# Fitting a nanobody to a helical face of acyl carrier protein

Near the N-terminus of acyl carrier protein, a helix presents small alanine and serine side chains among leucine, glutamine and several acidic residues. This surface, with a few neighbouring residues, is what our nanobody covers.

Target sequence: MERAEIISQILAILEDVAEVSPEDVNENSVLMDDLDLSSMEILTIVADLEETFGLRIPEKELRNFVTIGDLVDYLAANAG

Starting nanobody: EVQLVESGGGLVQAGGSLRLSCVASGIHIEGRPLAWYRQPPGNERDWVATIHGALTVAADSVKGRFTVSRDNAKNTLYLQMNSLEPEDTATYYCWDRGDKIWGQGTLVTVSS

Backbone model:
């Protein structure tokens, strides 16, 4: 799966869940610090990603998702 | 009820151009994340391009050849396809991320 497709899905989910403008975000953006996401918002985003990509993300992987790039790396390796 | 209806598909020679339309009803498309996907015969549905607000992004295989756009007044999403290749043969679908609704698709056949 192309990284650009994955990024476009993440940006849409971020706007929907947390009202984050897609123009203000890049792969280096830190989910909690830069985007001010709560743990609950991150869990909601992960659940939407699981549904979108038809996969399950083990809970142990959640601790590894610090930046948007971490999400993209995981999905690129595991969704396709 | 949200509905998406694609049109504009057909038979075209390699190197030709075609513009697909996706008319939406039940939602206003302005600003929404909308996408084009395509399903080649006997294959899975592949991402083509996304428009989200002012941002557009396209798959590497169509970059520079396909352009996604929208006309808010007509509530219509477009895909301009130039320099068509036989590998572009597929049923093309529009997709609304917000409600997770697919259109019914429009067939594009590119002959050599």
């Amino acid at each position: 799966m192309e990284r650009a497709e994955i990024i476009s899905q993440i940006l849409a989910i971020l706007e929907d869940v947390a009202e984050v403008s897609p123009e203000d975000v890049n792969e280096n953006s830190v989910l909690m610090d830069d985007l001010d996401l709560s743990s609950m918002e991150i869990l909601t985003i992960v659940a939407d990603l699981e549904e979108t990509f038809g996969l399950r993300i083990p809970e142990k992987e959640l601790r590894n998702f610090v930046t948007i790039g971490d999400l993209v790396d995981y999905l690129a390796a595991n969704a396709g | 009820e949200v509905q998406l209806v694609e049109s504009g598909g057909g038979l075209v020679q390699a190197g030709g151009s075609l513009r697909l339309s996706c008319v939406a009803s039940g939602i206003h498309i302005e600003g929404r994340p909308l996408a084009w996907y395509r399903q080649p015969p006997g294959n899975e549905r592949d991402w083509v391009a996304t428009i989200h607000g002012a941002l557009t992004v396209a798959a590497d295989s169509v970059k520079g050849r396909f352009t996604v756009s929208r006309d808010n007044a007509k509530n219509t999403l477009y895909l301009q396809m130039n320099s068509l290749e036989p590998e572009d043969t597929a049923t093309y679908y529009c997709w609304d991320r917000g409600d997770k609704i697919w259109g019914q698709g429009t067939l594009v056949t590119v002959s050599s």

In the starting model, the nanobody's framework meets target Glu2, Ala4 and Glu5, while its three binding loops, CDR1 to CDR3, gather around the stretch from target Ser8 to Glu15. Numbering is sequential along each chain and follows no antibody scheme.

All structures and effects here come from comparing computer predictions of the complex, not from measurements. Each variant is built on and compared with the parent sequence, meaning the best design so far. Mutations are always in the binder.

## CDR1 and CDR2 against the helix

What does Pro33Val do in CDR1?

Result: It is predicted to diminish binding sharply. Binder Pro33 rests against target Ala12, whereas the valine variant has no reliable placement on the target. Valine is also small and nonpolar, so the missing ingredient may be proline's ring, which restrains the backbone.

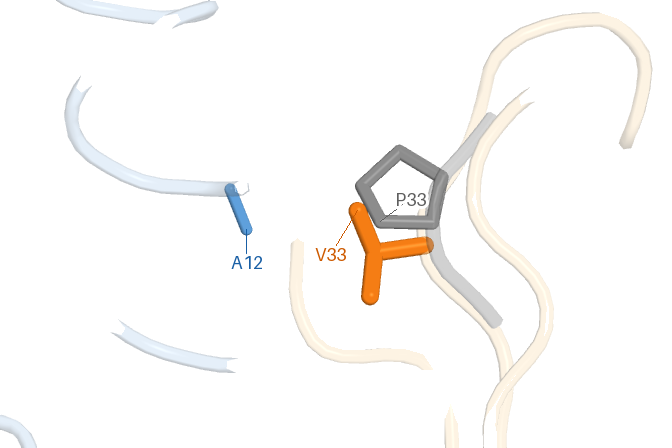
Pro33Val beside target Ala12, with the old side chain in gray, the new one in orange and the target residue in blue. Dashes in these pictures mark polar contacts in a single prediction; the description keeps to bonds found in a majority of the models.

How does Thr50Asn fare in CDR2?

Result: This variant ranks far lower. Binder Thr50 sits against target Ser8, and with asparagine the complex becomes uncertain. A longer, more polar side chain may be a poor fit so close to the helix.

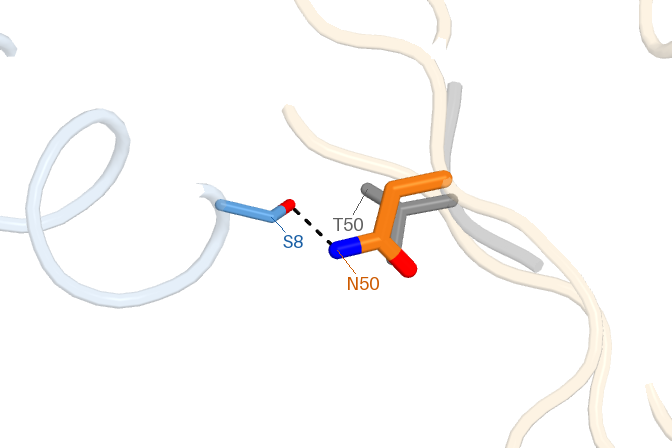
Thr50Asn next to target Ser8.

What about Leu55Pro, further along CDR2?

Result: The mutation is predicted to be very damaging. Binder Leu55 leans on target Pro22 and Glu23, but no clear binding arrangement emerges with proline. It probably gives up leucine's reach and may also distort the loop.

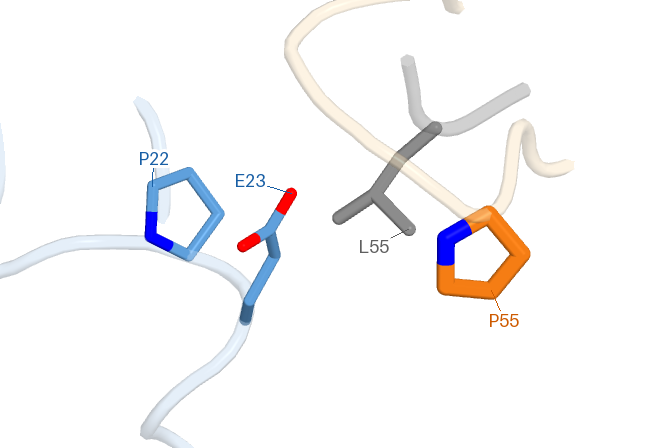
Leu55Pro with target Pro22 and Glu23.

What happens when Pro33Phe puts an aromatic ring in CDR1?

Result: Affinity is expected to fall steeply. Proline's contact with target Ala12 gives way to an unsettled model. Bulk could contribute, but the much smaller valine also did badly, so size is unlikely to be the whole explanation.

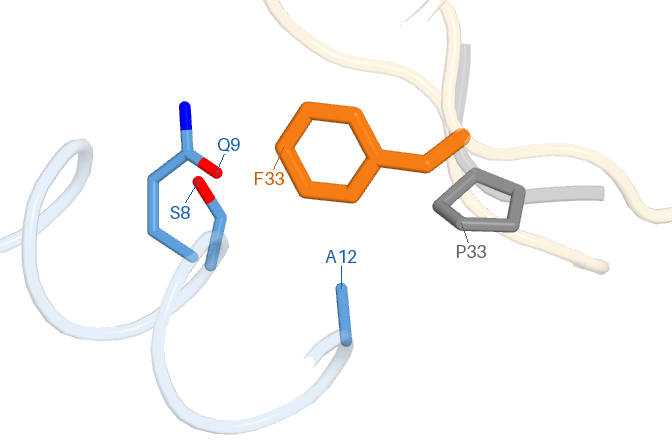
Pro33Phe near target Ser8, Gln9 and Ala12.

How does CDR2 respond to His52Ser/Leu55Trp?

Result: The pair ranks much lower. Binder His52 touches target Leu11, Ala12 and Pro22 and hydrogen bonds to Glu15, with binder Leu55 alongside at Pro22 and Glu23. The variant cannot be placed with confidence. Serine is probably too short to do histidine's job, though tryptophan may share the blame.

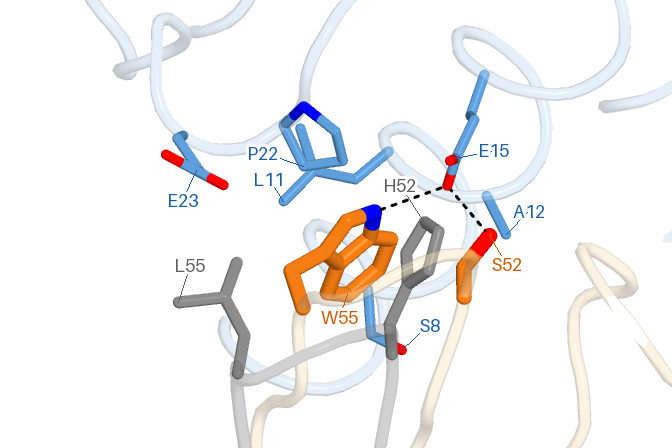
His52Ser/Leu55Trp among target Ser8, Leu11, Ala12, Glu15, Pro22 and Glu23.

## CDR3 and its neighbouring loops

What comes of Ala54Pro/Arg97Lys, which spans CDR2 and CDR3?

Result: The pair is predicted to be tolerated, ranking about level with the parent sequence, and is not carried forward. Binder Ala54 only grazes target Glu23, while proline settles against it. Binder Arg97 hydrogen bonds to target Gln9, touches Ala12 and Ile13, and forms a salt bridge with Asp48. Lysine instead lies against Gln9 and Ala12 and hydrogen bonds to target Thr52, so gains and losses may cancel.

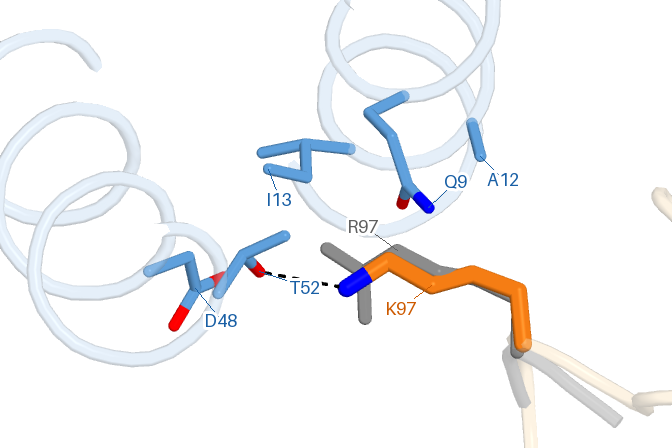
Arg97Lys with target Gln9, Ala12, Ile13, Asp48 and Thr52.

And Val57Asn/Lys100Asn, in the same two loops?

Result: Predicted binding is greatly diminished. Binder Val57 brushes target Ala4 and Ser8, and binder Lys100 forms a salt bridge with target Glu51. Neither asparagine can be located reliably, leaving both the lost charge and the added polarity at position 57 as possible causes.

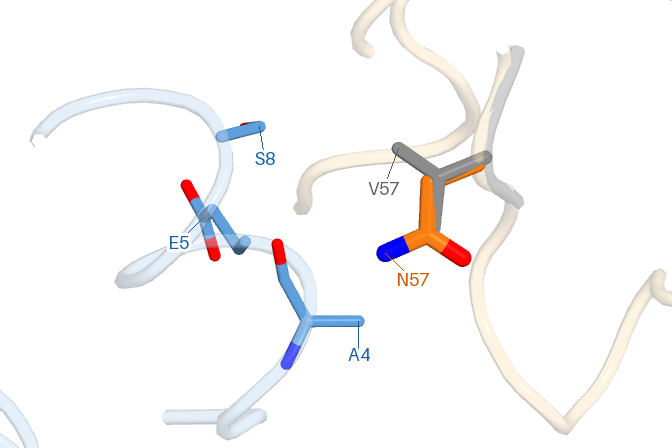
Val57Asn, overlaid on the parent's pose, near target Ala4, Glu5 and Ser8.

What is the effect of Thr50Ile in CDR2?

Result: It is expected to reduce affinity substantially. Threonine's contact with target Ser8 has no dependable counterpart in the variant. Isoleucine keeps the branching but, like asparagine, is larger and lacks the hydroxyl, and either feature could matter.

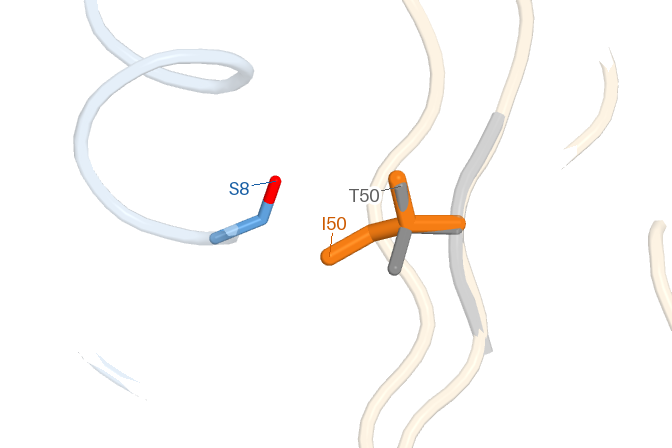
Thr50Ile, overlaid on the parent's pose, beside target Ser8.

Where does the CDR2 mutation His52Arg rank?

Result: Far below the parent sequence. Arginine could in principle pair with target Glu15, yet no convincing complex appears. Histidine's compact ring may be better shaped to hydrogen bond there while nestling against target Leu11, Ala12 and Pro22.

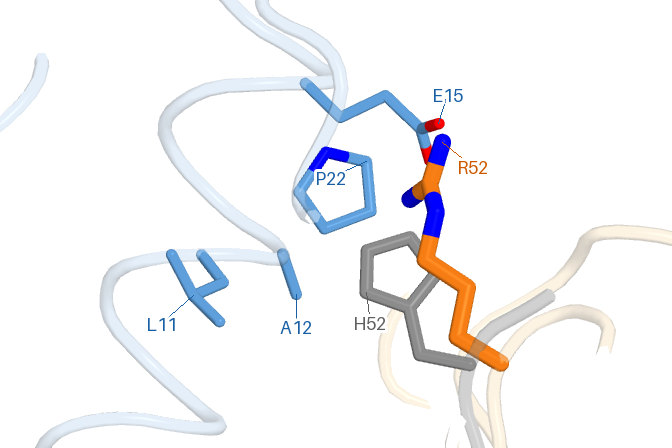
His52Arg, overlaid on the parent's pose, with target Leu11, Ala12, Glu15 and Pro22.

What if Leu55Arg/Arg97Val moves a positive charge from CDR3 to CDR2?

Result: The exchange is predicted to be highly damaging. It removes both the leucine at target Pro22 and Glu23 and the arginine that reaches target Gln9 and Asp48. The new geometry is too uncertain to show which matters more.

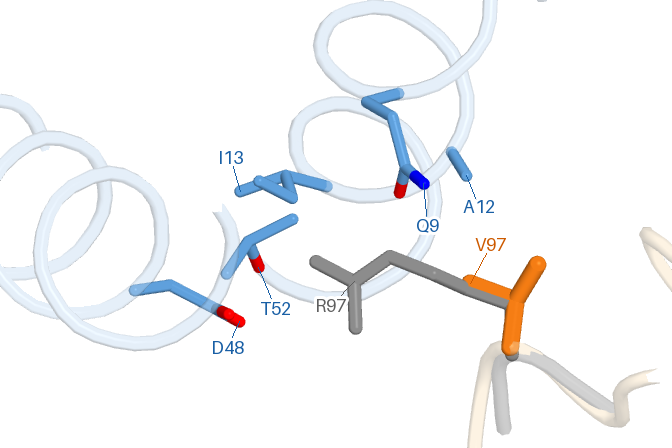
Arg97Val, overlaid on the parent's pose, near target Gln9, Ala12, Ile13 and Asp48.

How does CDR1 take Pro33Ile?

Result: The variant ranks much lower. Isoleucine offers more nonpolar surface than proline for target Ala12, but the nanobody finds no well-defined position. This again suggests that shape counts for more than greasiness here.

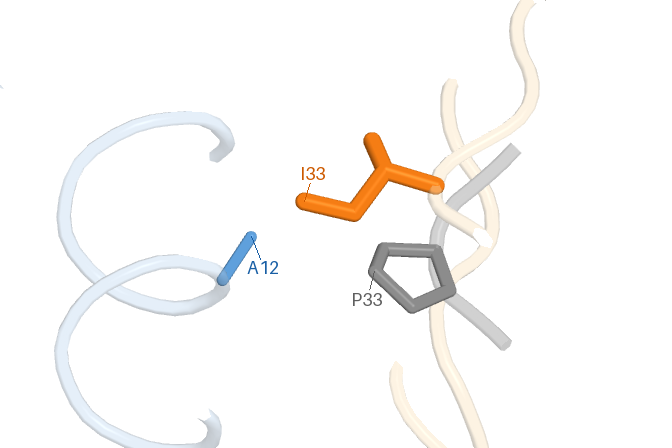
Pro33Ile beside target Ala12.

## The loops around target Leu11 and Ala12

What does Leu55Tyr bring to CDR2?

Result: It is predicted to boost binding, and Tyr55 joins the parent sequence. Where leucine touches target Pro22 and Glu23, tyrosine lies against target Ser8 and Leu11. Its flat ring may cover the helix well, pairing a nonpolar face for Leu11 with a tip that tolerates water.

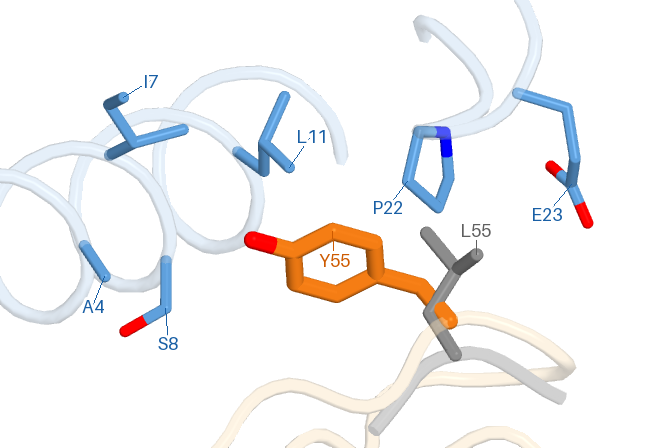
Leu55Tyr among target Ala4, Ile7, Ser8, Leu11, Pro22 and Glu23.

What follows from Gly53Arg/Tyr55Trp in the same loop?

Result: A large drop in affinity is expected. Binder Gly53 has no consistent target contact, while Tyr55 meets target Ser8 and Leu11. With both replaced, the binding mode is unresolved, and either enlarged side chain could be responsible.

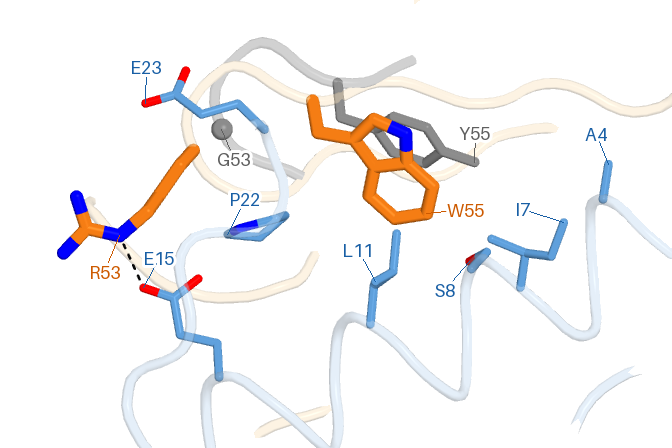
Gly53Arg/Tyr55Trp near target Ser8, Leu11, Glu15, Pro22 and Glu23.

How does His52Ser/Arg97Ile, across CDR2 and CDR3, compare?

Result: It ranks far lower. In this parent, binder His52 hydrogen bonds to target Glu15, and binder Arg97 bonds to target Gln9 and Thr52 while pairing with Asp48. The variant yields no trustworthy arrangement, plausibly because two loops lose polar contacts at once.

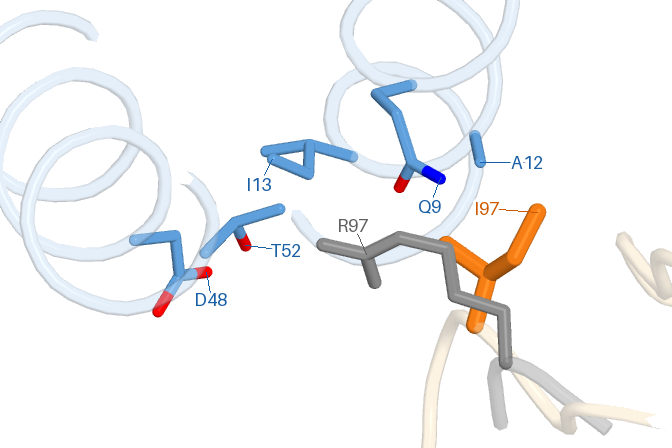
Arg97Ile with target Gln9, Ala12, Ile13, Asp48 and Thr52.

What does Pro33Leu do in CDR1 of this parent?

Result: It is predicted to diminish binding severely. Proline still sits on target Ala12, and leucine leaves the docking in doubt. Leucine branches further from the backbone than valine or isoleucine, so their particular branching is unlikely to be the common problem.

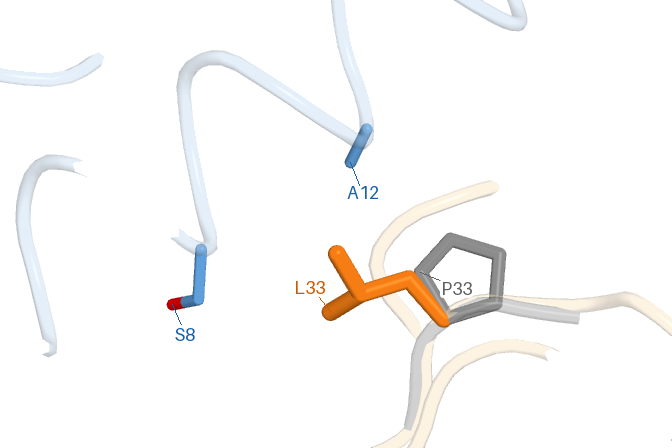
Pro33Leu, overlaid on the parent's pose, near target Ser8 and Ala12.

What is the verdict on Tyr55Arg/Arg97Thr, in CDR2 and CDR3?

Result: This pair ranks lower. It gives up the ring against target Ser8 and Leu11, along with the long side chain reaching target Gln9, Asp48 and Thr52. The prediction is too unsure to reveal any replacement contacts.

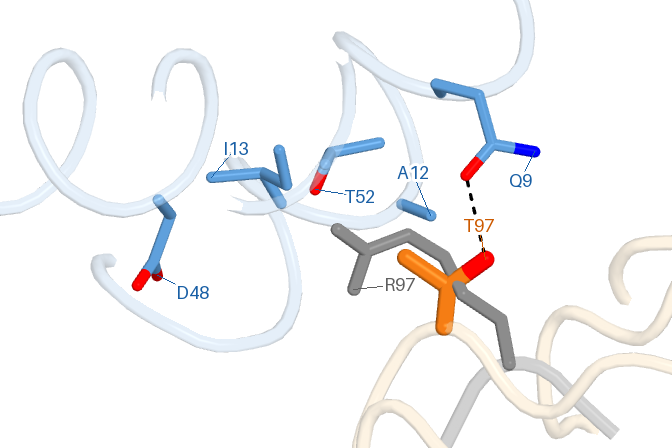
Arg97Thr among target Gln9, Ala12, Ile13, Asp48 and Thr52.

How does CDR3 respond to Arg97Tyr/Gly98Lys?

Result: The pair is expected to enhance affinity greatly, and both mutations enter the parent sequence. Binder Tyr97 lies along target Ser8, Gln9 and Ala12, without arginine's hydrogen bonds or salt bridge. Binder Lys98 just reaches target Asp16, where glycine had no lasting contact.

The rest of the binder adjusts: His52 trades target Ala12 for Leu11, Tyr55 leaves target Ser8, and Trp95 loses target Gln9. The small helix residues may leave room for a ring to lie flat, and lysine may suit the acidic surroundings, but neither mutation is tested alone.

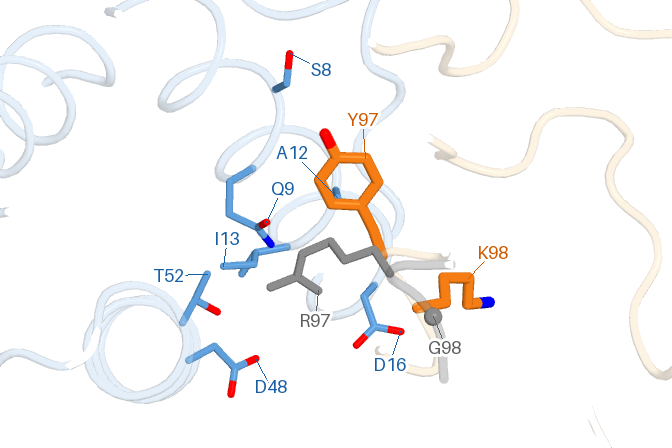
Arg97Tyr/Gly98Lys with target Ser8, Gln9, Ala12, Asp16 and Asp48.

What does Gly53Arg do by itself in CDR2?

Result: It is predicted to be strongly damaging. Glycine makes no persistent target contact and the arginine variant has no credible placement, so contacts do not explain the loss. The loop may need glycine's flexibility or small size, which would also fit the earlier Gly53Arg/Tyr55Trp result.

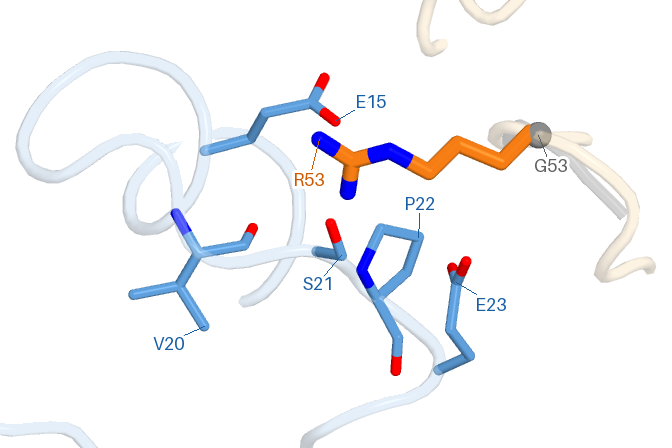
Gly53Arg, overlaid on the parent's pose, near target Glu15, Val20, Ser21, Pro22 and Glu23.

How does Pro33Ile fare in CDR1 with the new CDR3 in place?

Result: It ranks far lower, although this time the contacts can be read. Isoleucine keeps proline's contact with target Ala12 and adds Leu11. Binder Thr50 gains a hydrogen bond to target Ser8 and binder Val57 meets target Ala4, but binder His52 loses Leu11 and binder Tyr97 loses Ser8. The new contacts apparently do not make up for disturbing the fit around proline.

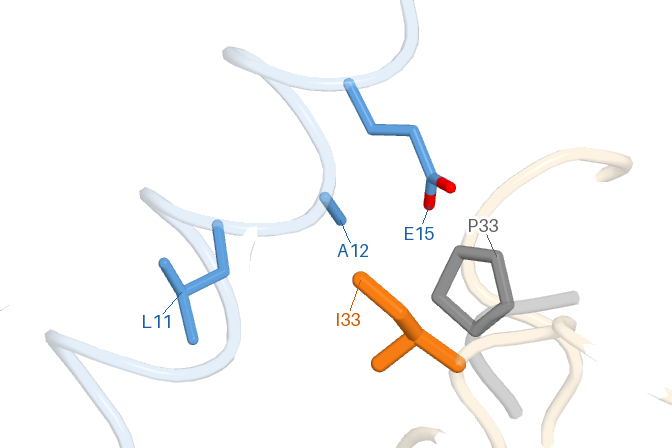
Pro33Ile with target Leu11, Ala12 and Glu15.

## The whole interface

The best design carries Leu55Tyr/Arg97Tyr/Gly98Lys. It ranks far higher than the starting nanobody, and its interface is predicted with moderate confidence.

Final nanobody: EVQLVESGGGLVQAGGSLRLSCVASGIHIEGRPLAWYRQPPGNERDWVATIHGAYTVAADSVKGRFTVSRDNAKNTLYLQMNSLEPEDTATYYCWDYKDKIWGQGTLVTVSS

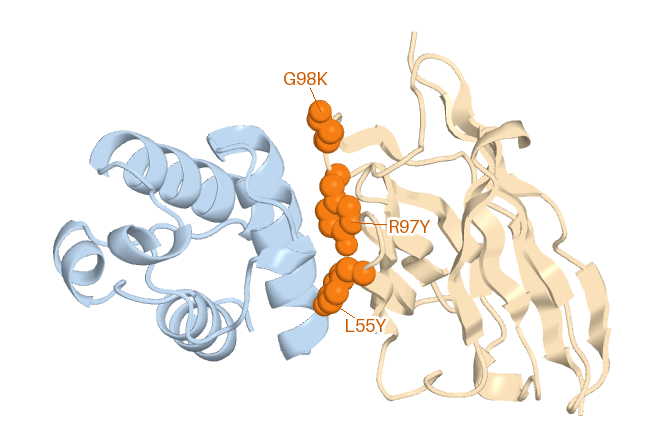
The final complex, with the target in pale blue, the binder in pale orange and the Leu55Tyr/Arg97Tyr/Gly98Lys side chains as orange spheres.

The predictions favor a binder that lays rings against this helix. Tyrosine at binder position 55 covers target Leu11, and tyrosine at 97, introduced together with lysine at 98, covers target Ser8, Gln9 and Ala12. The salt bridge to target Asp48 appears dispensable.

Around these, the models prefer compact binder residues: Pro33 on target Ala12, Thr50 on target Ser8, and His52 against target Leu11 and Pro22, with its hydrogen bond to Glu15. The binder's framework also contributes, though it was never varied: Tyr37 hydrogen bonds to target Glu5, Trp47 rests on target Ala4 and Glu5, and Asp60 makes a backbone hydrogen bond with target Glu2 despite their like charges.

The predictions argue against bulkier nonpolar residues at binder position 33, asparagine or isoleucine at 50, arginine at 52 or 53, and proline at 55. Valine, isoleucine and threonine at 97 also look unpromising, as does Val57Asn/Lys100Asn, but that evidence comes only from paired mutations. Acidic as this target is, a close fit to its helix appears to matter more than simply adding positive charge.